User: The target is a DUF1488 domain-containing protein from Paraburkholderia, possibly just one domain of it, and the binder is an antibody Fv.

Target sequence: MLINFPSGPAFWTTNRTIAFAAFVDGVEVICELSLEAIEEHFGASRSRRDSMIAAFDRHRSRIEAVAQRVIPQRLAAGRCPLFSRDFY

Starting Fv: VH: QVHLQQSGAELLRPGTSVKMSCKASGYTFTKYSIGWTKQRPGHGLEWIGDIDTENGKTNYNEKFKGKATLTADKSSSTAYMQFSSLTSEDSAIYYCARSYKLGIFRGLMDYWGQGTSVTVSS VL: DIILTQDELSNPVTSGESVSISCRSSKSLANRNDLSKLNWFLQRPGQSPQLLIYLGIAHFSGVSDRFSGSGSGTDFTLEISRVKAEDVGVYYCQQSRQYPLTFGGGTKLEIK

The two are predicted to dock like this:
């Protein structure tokens, strides 16, 4: 399974997540990171959207590394949720 | 600090050609496309085309095929647009913009240059 | 080509009010994952277009929460709460669902 992460913005969703794109064997997958995980591990406040996106951007490499580990086991219907527990 | 710096205003005669530039800084040039947009008063915004700065692949609006030629120079982080056979209808402001290449973001133009004003006197 | 239609605002807006700007598409802009390939730009007088909203709902970097995108498929709305003098300009919707990329005709926001 070949997983890579293209250039692209992270964005706030209506699902209380920050989303970003991955490609899994050439097929696009949307990863969704819970706001809880960002607050707990990356020092951001969910009351400020730009704070959450900035925290994501500062730690993007770590978040993508976690996504690379969990996608093979958690990918369903083109989506891969990430939770606070994935960063321990 | 993503910045797109466009070349200066041009005053040209009908039937001639013009080549304008868009110099990128503050990001990895070859990871994005450069898109070009025309704006005339009363005609809104018209997308001309884009160019993949890594491999030179272009997409043109059919309306501008044969009129516009898009090129890119990786070594200088600069994209170019050349117009041929100029007419008064080519008088407009032309914008370049950084555009995403892939996936759900493909064609999204996030950062724009300041525009190049072209006036074709007739 | 996908045609985007934007209505004019019926009246100049009072500072501090909310305003809604509509955009209708001749074809569905829906993508997988319930995202729509519809973007919103503001062009202030004498300036380049600047991106506000993409994928129908997502805020571009530094864009105020006073701007909110909604809608799906063919009908889209940009809402601006507590309108300020700096919001004056022309608002364009733009689709990136298919080539050629196309823009709406623009909606001018004026403050009385």
């Amino acid at each position: 399974m070949l997983i890579n992460f293209p250039s692209g913005p992270a964005f706030w969703t209506t699902n209380r997540t920050i989303a970003f794109a991955a490609f899994v064997d050439g097929v696009e997958v949307i990863c969704e990171l819970s706001l809880e995980a960002i607050e707990e591990h990356f020092g951001a406040s969910r009351s400020r959207r730009d704070s959450m996106i900035a925290a994501f951007d500062r730690h993007r490499s770590r978040i993508e590394a976690v996504a690379q580990r969990v996608i093979p086991q958690r990918l369903a219907a083109g989506r891969c949720p990430l939770f606070s527990r994935d960063f321990y | 600090q993503v910045h797109l710096q466009q070349s200066g205003a041009e005053l040209l005669r009908p039937g001639t050609s013009v080549k304008m530039s868009c110099k990128a800084s503050g990001y990895t040039f070859t990871k994005y496309s450069i898109g070009w947009t025309k704006q005339r008063p009363g005609h809104g915004l018209e997308w001309i085309g884009d160019i993949d700065t890594e491999n030179g692949k272009t997409n043109y609006n059919e309306k501008f095929k044969g009129k516009a030629t898009l090129t890119a120079d990786k070594s200088s982080s600069t994209a170019y647009m050349q117009f041929s056979s100029l007419t008064s209808e080519d008088s407009a402001i032309y914008y370049c913009a950084r555009s995403y290449k892939l996936g759900i973001f493909r064609g999204l133009m996030d950062y724009w240059g300041q525009g190049t004003s072209v006036t074709v006197s007739s | 080509d996908i045609i985007l239609t934007q209505d004019e605002l019926s009246n100049p807006v009072t500072s501090g009010e909310s305003v809604s700007i509509s955009c209708r598409s001749s074809k569905s802009l829906a993508n997988r994952n319930d995202l729509s390939k519809l973007n919103w730009f503001l062009q202030r007088p004498g300036q380049s277009p600047q991106l506000l909203i993409y994928l129908g709902i997502a805020h571009f970097s530094g864009v105020s929460d006073r701007f909110s995108g909604s809608g799906s498929g063919t009908d889209f709305t940009l809402e601006i709460s507590r309108v300020k003098a700096e919001d004056v300009g022309v608002y364009y919707c733009q689709q990136s669902r298919q080539y050629p990329l196309t823009f709406g005709g623009g909606t001018k926001l004026e403050i009385k």

Where is the site?

Advisor: It spans the target's S7–P9 loop, strand residues such as F11, E28, I30 and R79, and R49 on a helix. Binder residues are marked HC (heavy chain) or LC (light chain), numbered sequentially along each chain. The structures are predictions, and every binding change is calculated from them rather than measured.

User: What do HC G103→S and F105→L do in CDR-H3?

Advisor: Predicted affinity is far lower. HC F105 lies against target G8, P9 and F11, while HC G103 grazes target F23 and E28. The variant has no reliable pose, so its contacts cannot explain the drop.

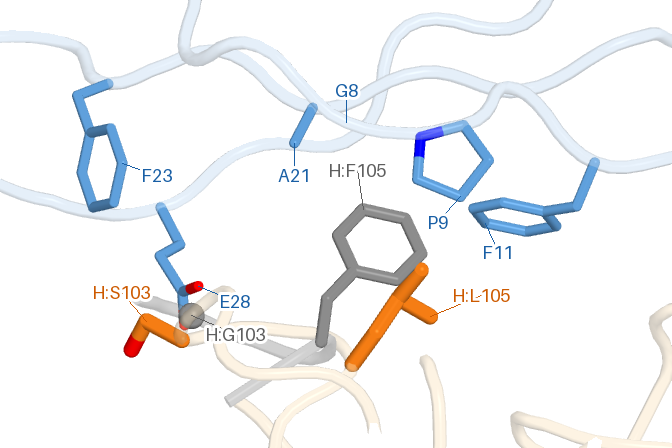
HC F105→L and G103→S near target P9, F11 and E28, with old side chains gray, new ones orange and target residues blue. Only one of the repeated predictions is pictured each time, with dashes for its possible hydrogen bonds; only those that persist from model to model count as bonds in the text.

User: And LC R32→S with H59→V?

Advisor: Computed binding goes down. LC R32 makes a salt bridge and a backbone hydrogen bond with target E28, and serine keeps neither. Valine at LC 59 only brushes target R49, losing histidine's hydrogen bond, and the LC D65 salt bridge to R49 disappears too. Both side chains seem too short.

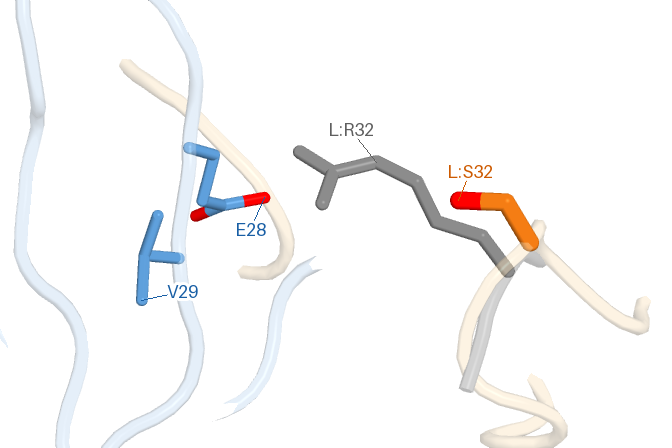
LC R32→S beside target E28 and V29.

User: What about HC L102→E with LC N33→L?

Advisor: Predicted affinity is higher, making this the current lead. HC E102 rests on target P6 and F23, which leucine hardly reaches. LC L33 keeps asparagine's contact with target I30, adds E28 and forms a backbone hydrogen bond to R79. Closer packing at either position may outweigh the loss of LC R32's salt bridge.

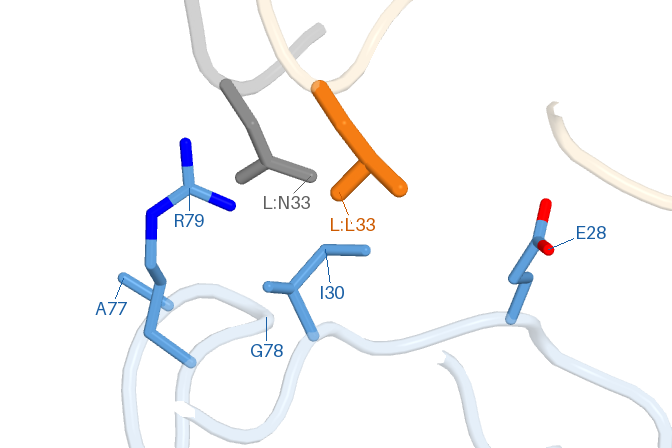
LC N33→L among target E28, I30 and R79.

User: Suppose HC E102→L and LC L33→N reverse that, alongside LC R32→S and D34→G?

Advisor: Computed binding goes down. HC 102 withdraws from target P6 and F23, and LC 32 and 33 lose target E28. Asparagine still makes the backbone bond to target R79, so that bond does not require leucine. LC 34 has no lasting contact either way.

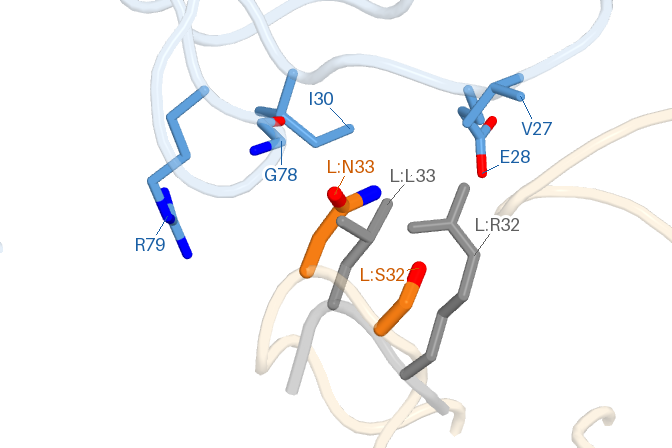
LC L33→N and R32→S near target E28, I30 and R79.

User: How do HC K31→N and Y100→L fare with LC Y54→L and L55→I?

Advisor: Predicted affinity is much lower, and the pose moves. HC 100 keeps only P9 of the target's S7–P9 loop, and HC 31 loses its faint touch on S7. Framework residue LC 54 gives up target P9 and a hydrogen bond to the A10 backbone, while LC 55 trades target F11 for I30. Removing two rings probably leaves the loop poorly covered.

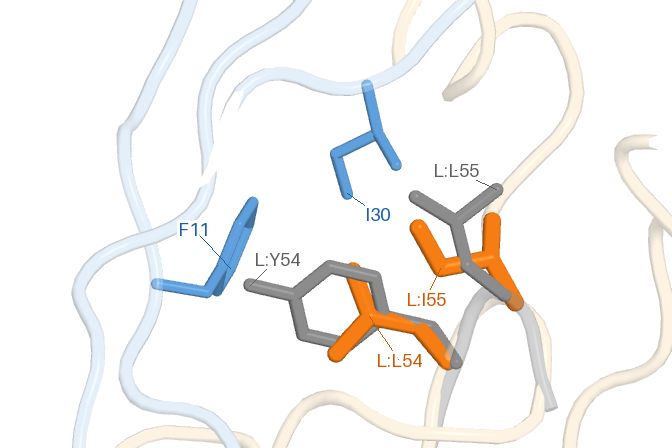
LC Y54→L and L55→I by target F11 and I30, with the old binder overlaid on the new pose.

User: What happens with HC Y100→W and G103→I?

Advisor: Computed binding goes down sharply. Tryptophan still covers target S7–P9, and isoleucine meets target E28, but HC Y32, E102 and I104 lose target S7, F23 and F11, respectively. The extra bulk may displace these neighbors.

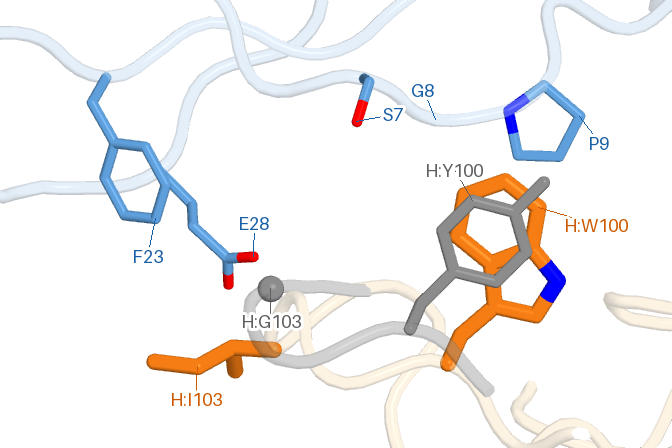
HC Y100→W and G103→I near target S7–P9, F23 and E28.

User: And LC L33→D with Y54→T?

Advisor: Predicted affinity is far lower, with no dependable pose. Aspartate could repel target E28, and threonine lacks the ring that covers target P9 and F11, but both explanations are conjecture.

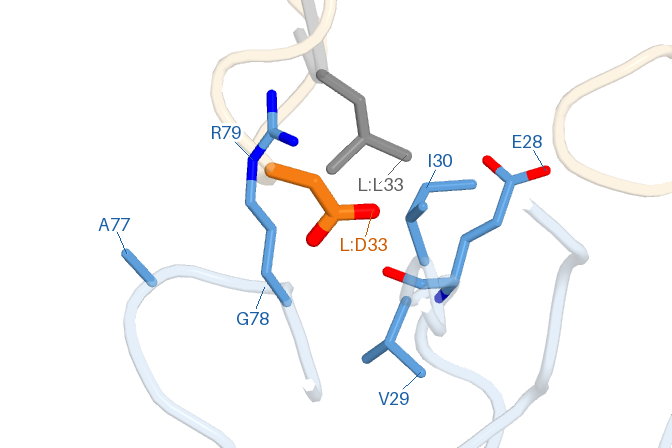
LC L33→D near target E28, I30 and R79.

User: What does LC H59→F do alone, in CDR-L2?

Advisor: Computed binding goes up, and this becomes the current lead. Histidine here contacts only target R49, whereas phenylalanine also reaches W12 and I53. A large nonpolar ring seems to suit that patch. LC S64 gains a backbone hydrogen bond to target R49, although the LC D65 salt bridge is lost.

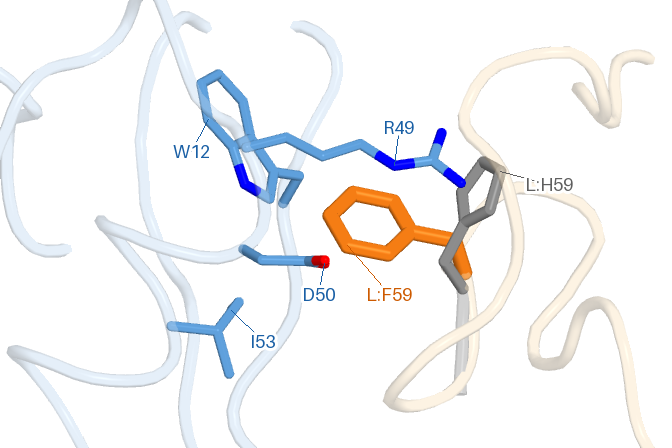
LC H59→F among target W12, R49 and I53.

User: How about LC Y54→L with A58→M?

Advisor: Predicted affinity is lower. Both positions still touch target F11, but LC 54 loses P9, and CDR-H3 loses contacts with target G8 and F11. New backbone hydrogen bonds from CDR-L2 to target W12 and T14 apparently do not compensate.

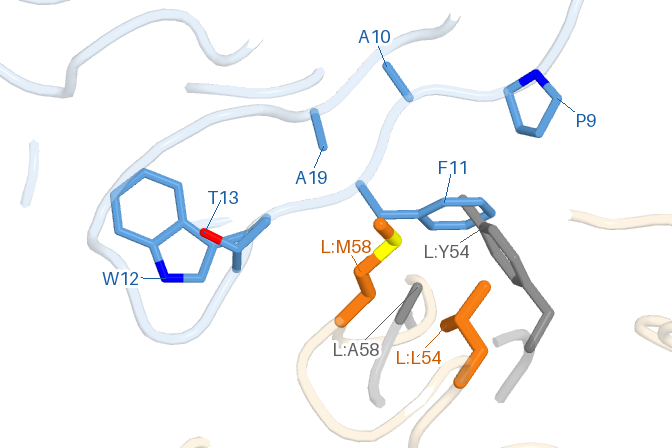
LC Y54→L and A58→M near target P9, F11 and W12.

User: What about HC G103→K and F105→Y with LC R32→V and L33→H?

Advisor: Computed binding goes down steeply as the Fv repositions. Lysine reaches target E28, but HC 105 loses target G8 and P9. LC 32 loses its hydrogen bond to target E28, and LC 33 is left skimming G78, away from I30 and R79. Two parts of the interface seem to loosen together.

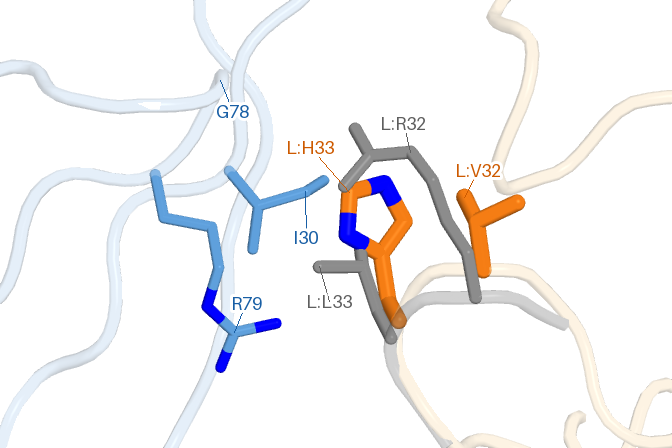
LC L33→H and R32→V near target I30, G78 and R79, with the old binder overlaid on the new pose.

User: And HC K101→P with LC L35→F, I57→F and F60→A?

Advisor: Predicted affinity is higher, so all four enter the current lead. LC F35 spans target F11, I30 and R79, where leucine meets only I30. LC 57 exchanges glancing contacts with target W12–T14 for packing on F11. HC 101 has no stable contact before or after, LC A60 just grazes target R49, and LC F59 loses target W12. More aromatic packing around F11 plausibly helps, though no substitution is isolated.

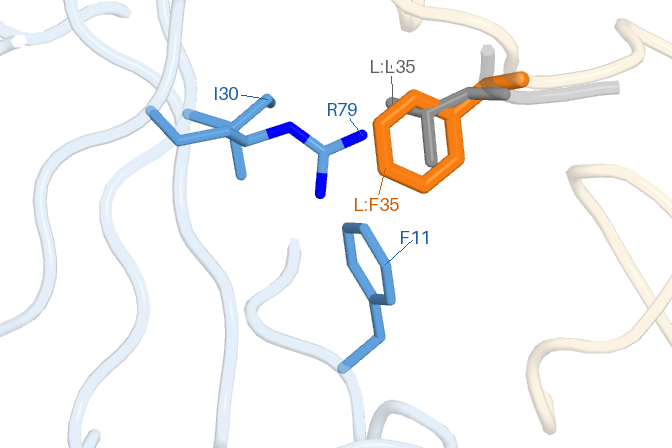
LC L35→F against target F11, I30 and R79.

User: What follows from HC Y32→E and LC L33→K?

Advisor: Computed binding goes down a long way. HC 32 swaps packing on target S7 for a hydrogen bond, but lysine at LC 33 holds none of leucine's contacts. LC R32 also loses target E28, and LC F35 loses I30 and R79, suggesting that CDR-L1 peels away.

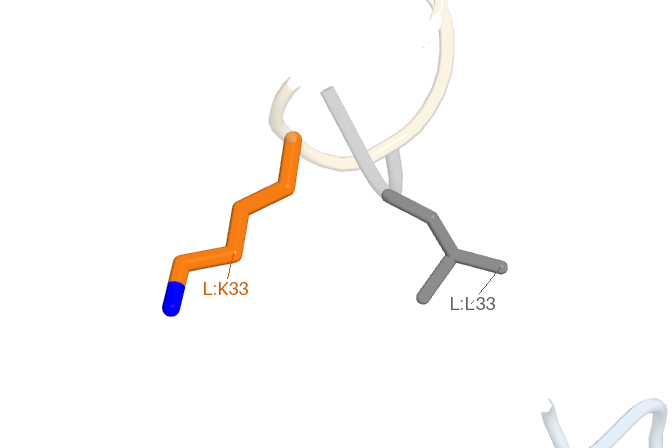
LC L33→K, with the old binder overlaid on the new pose and no target residue near enough to draw.

User: How do HC G103→Q and F105→L do with LC F35→L and L55→F?

Advisor: Predicted affinity is much lower. HC Q103 gains a backbone hydrogen bond to target E28, and HC 105 and LC 55 keep their partners. However, LC 35 loses target I30 and R79, HC Y100 loses S7, and LC Y54 loses P9. That thinner packing may be the cost.

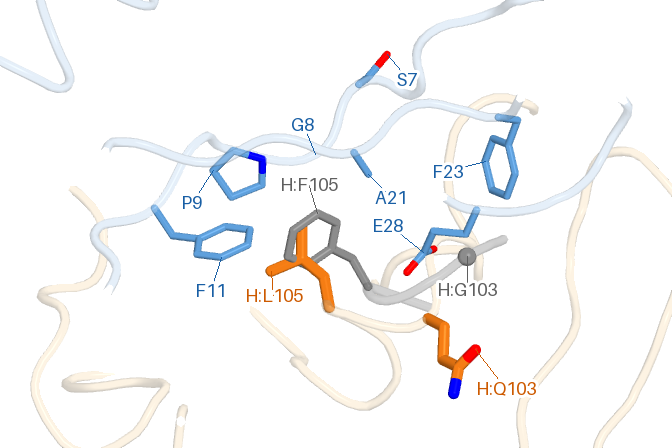
HC F105→L and G103→Q near target P9, F11 and E28.

User: What about HC E102→W, G103→F and F105→Y with LC A58→L?

Advisor: Computed binding goes down heavily, and the pose changes. HC W102 adds target P6, HC F103 scarcely meets E28, and HC 105 trades F11 for A21, while LC 58 stays on F11. HC I104 loses its backbone bond to target E28. The enlarged CDR-H3 may no longer fit.

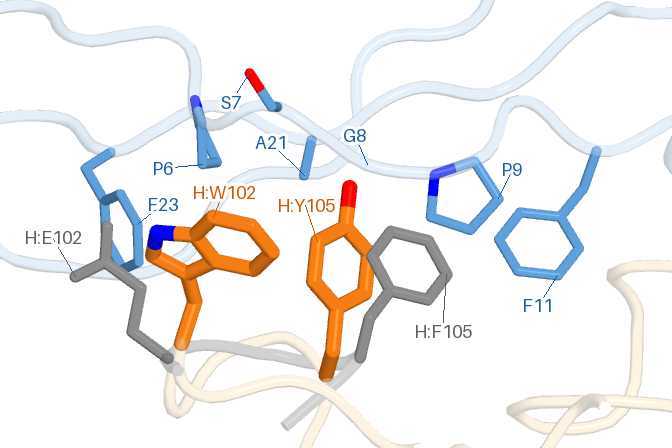
HC F105→Y and E102→W near target P6, P9, F11 and F23.

User: And HC Y100→L by itself?

Advisor: Predicted affinity is far lower, and no credible pose emerges. This isolates HC Y100, whose broad ring probably covers target S7, G8 and P9 in a way leucine cannot.

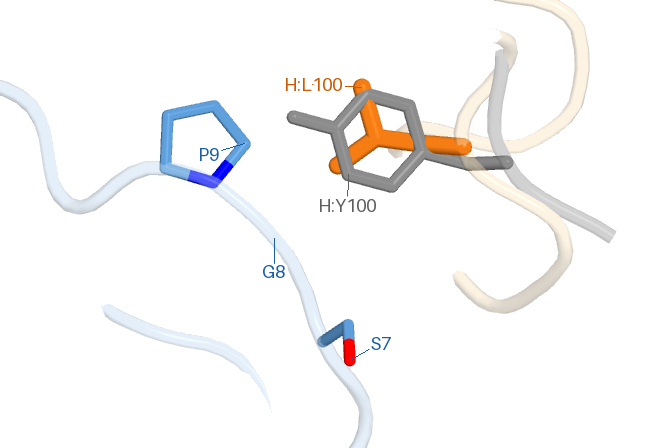
HC Y100→L by target S7–P9, with the variant overlaid on the earlier pose.

User: What about HC Y100→K with LC L33→Y?

Advisor: Computed binding goes down greatly, again without a trustworthy pose. Lysine removes the ring over target S7–P9, and tyrosine may fit poorly between target E28 and I30, but their effects cannot be separated.

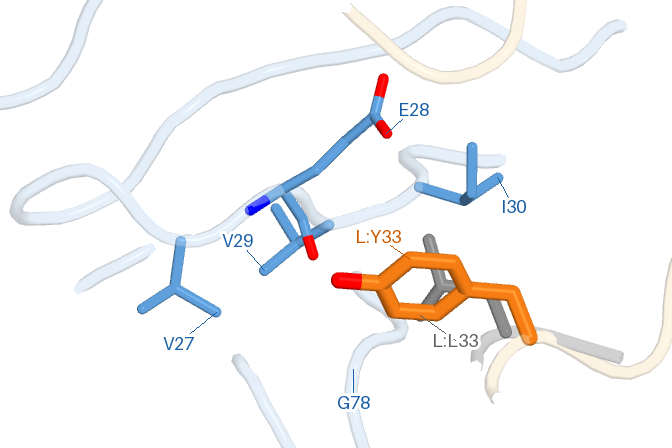
LC L33→Y near target E28 and I30, with the variant overlaid on the earlier pose.

User: And LC F35→N with L55→V?

Advisor: Predicted affinity is much lower, and the pose is uncertain. Both original residues touch target F11, so smaller replacements, one of them polar, presumably weaken that hydrophobic cluster.

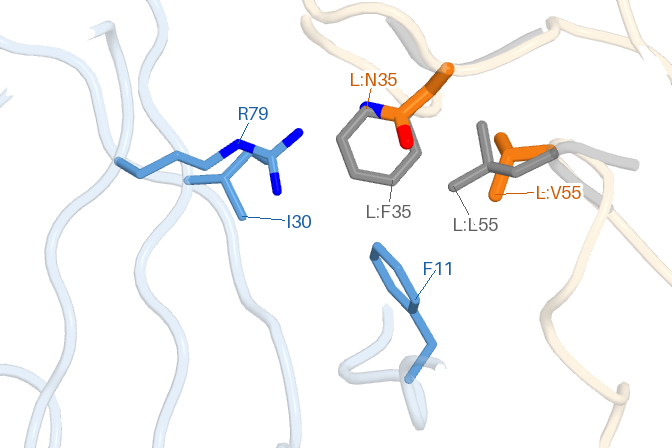
LC F35→N and L55→V near target F11, I30 and R79, with the variant overlaid on the earlier pose.

User: Which design comes out best overall?

Advisor: The current lead, carrying HC K101→P and L102→E with LC N33→L, L35→F, I57→F, H59→F and F60→A. Its predicted affinity is far higher than the starting Fv's, and its interface is modelled with confidence.

Final Fv: VH: QVHLQQSGAELLRPGTSVKMSCKASGYTFTKYSIGWTKQRPGHGLEWIGDIDTENGKTNYNEKFKGKATLTADKSSSTAYMQFSSLTSEDSAIYYCARSYPEGIFRGLMDYWGQGTSVTVSS VL: DIILTQDELSNPVTSGESVSISCRSSKSLANRLDFSKLNWFLQRPGQSPQLLIYLGFAFASGVSDRFSGSGSGTDFTLEISRVKAEDVGVYYCQQSRQYPLTFGGGTKLEIK

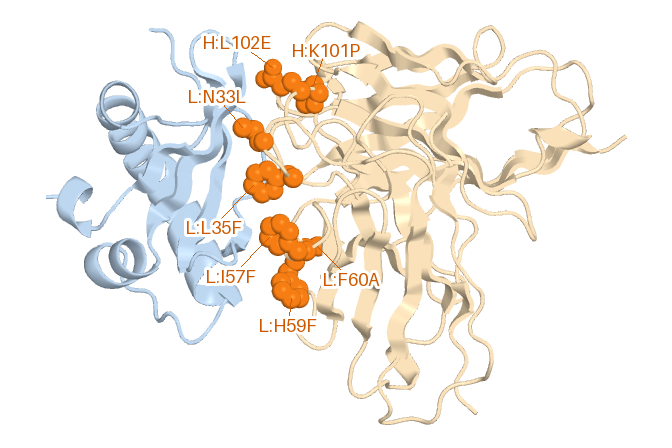
The final complex, with the target pale blue, the binder pale orange and side chains that differ from the start as orange spheres.

User: So what does this target want from a binder?

Advisor: The predictions favor aromatic and nonpolar packing around target F11, supplied by HC F105 and LC F35, Y54, L55, F57 and A58. They favor tyrosine at HC 100 over target S7–P9, and phenylalanine at LC 59 against target R49. These last two preferences have the clearest support, since each rests on a single substitution.

Along target E28, I30 and R79, they favor leucine at LC 33 and backbone-mediated hydrogen bonds involving HC I104, LC R32 and LC L33, with HC E102 resting on nearby target F23. The starting salt bridges appear dispensable.

They disfavor shrinking the rings over target P9 and F11, putting charged or aromatic residues at LC 33, and replacing HC G103, whose small size may let CDR-H3 fit. Those last two cautions are less certain, because both positions only ever change alongside others.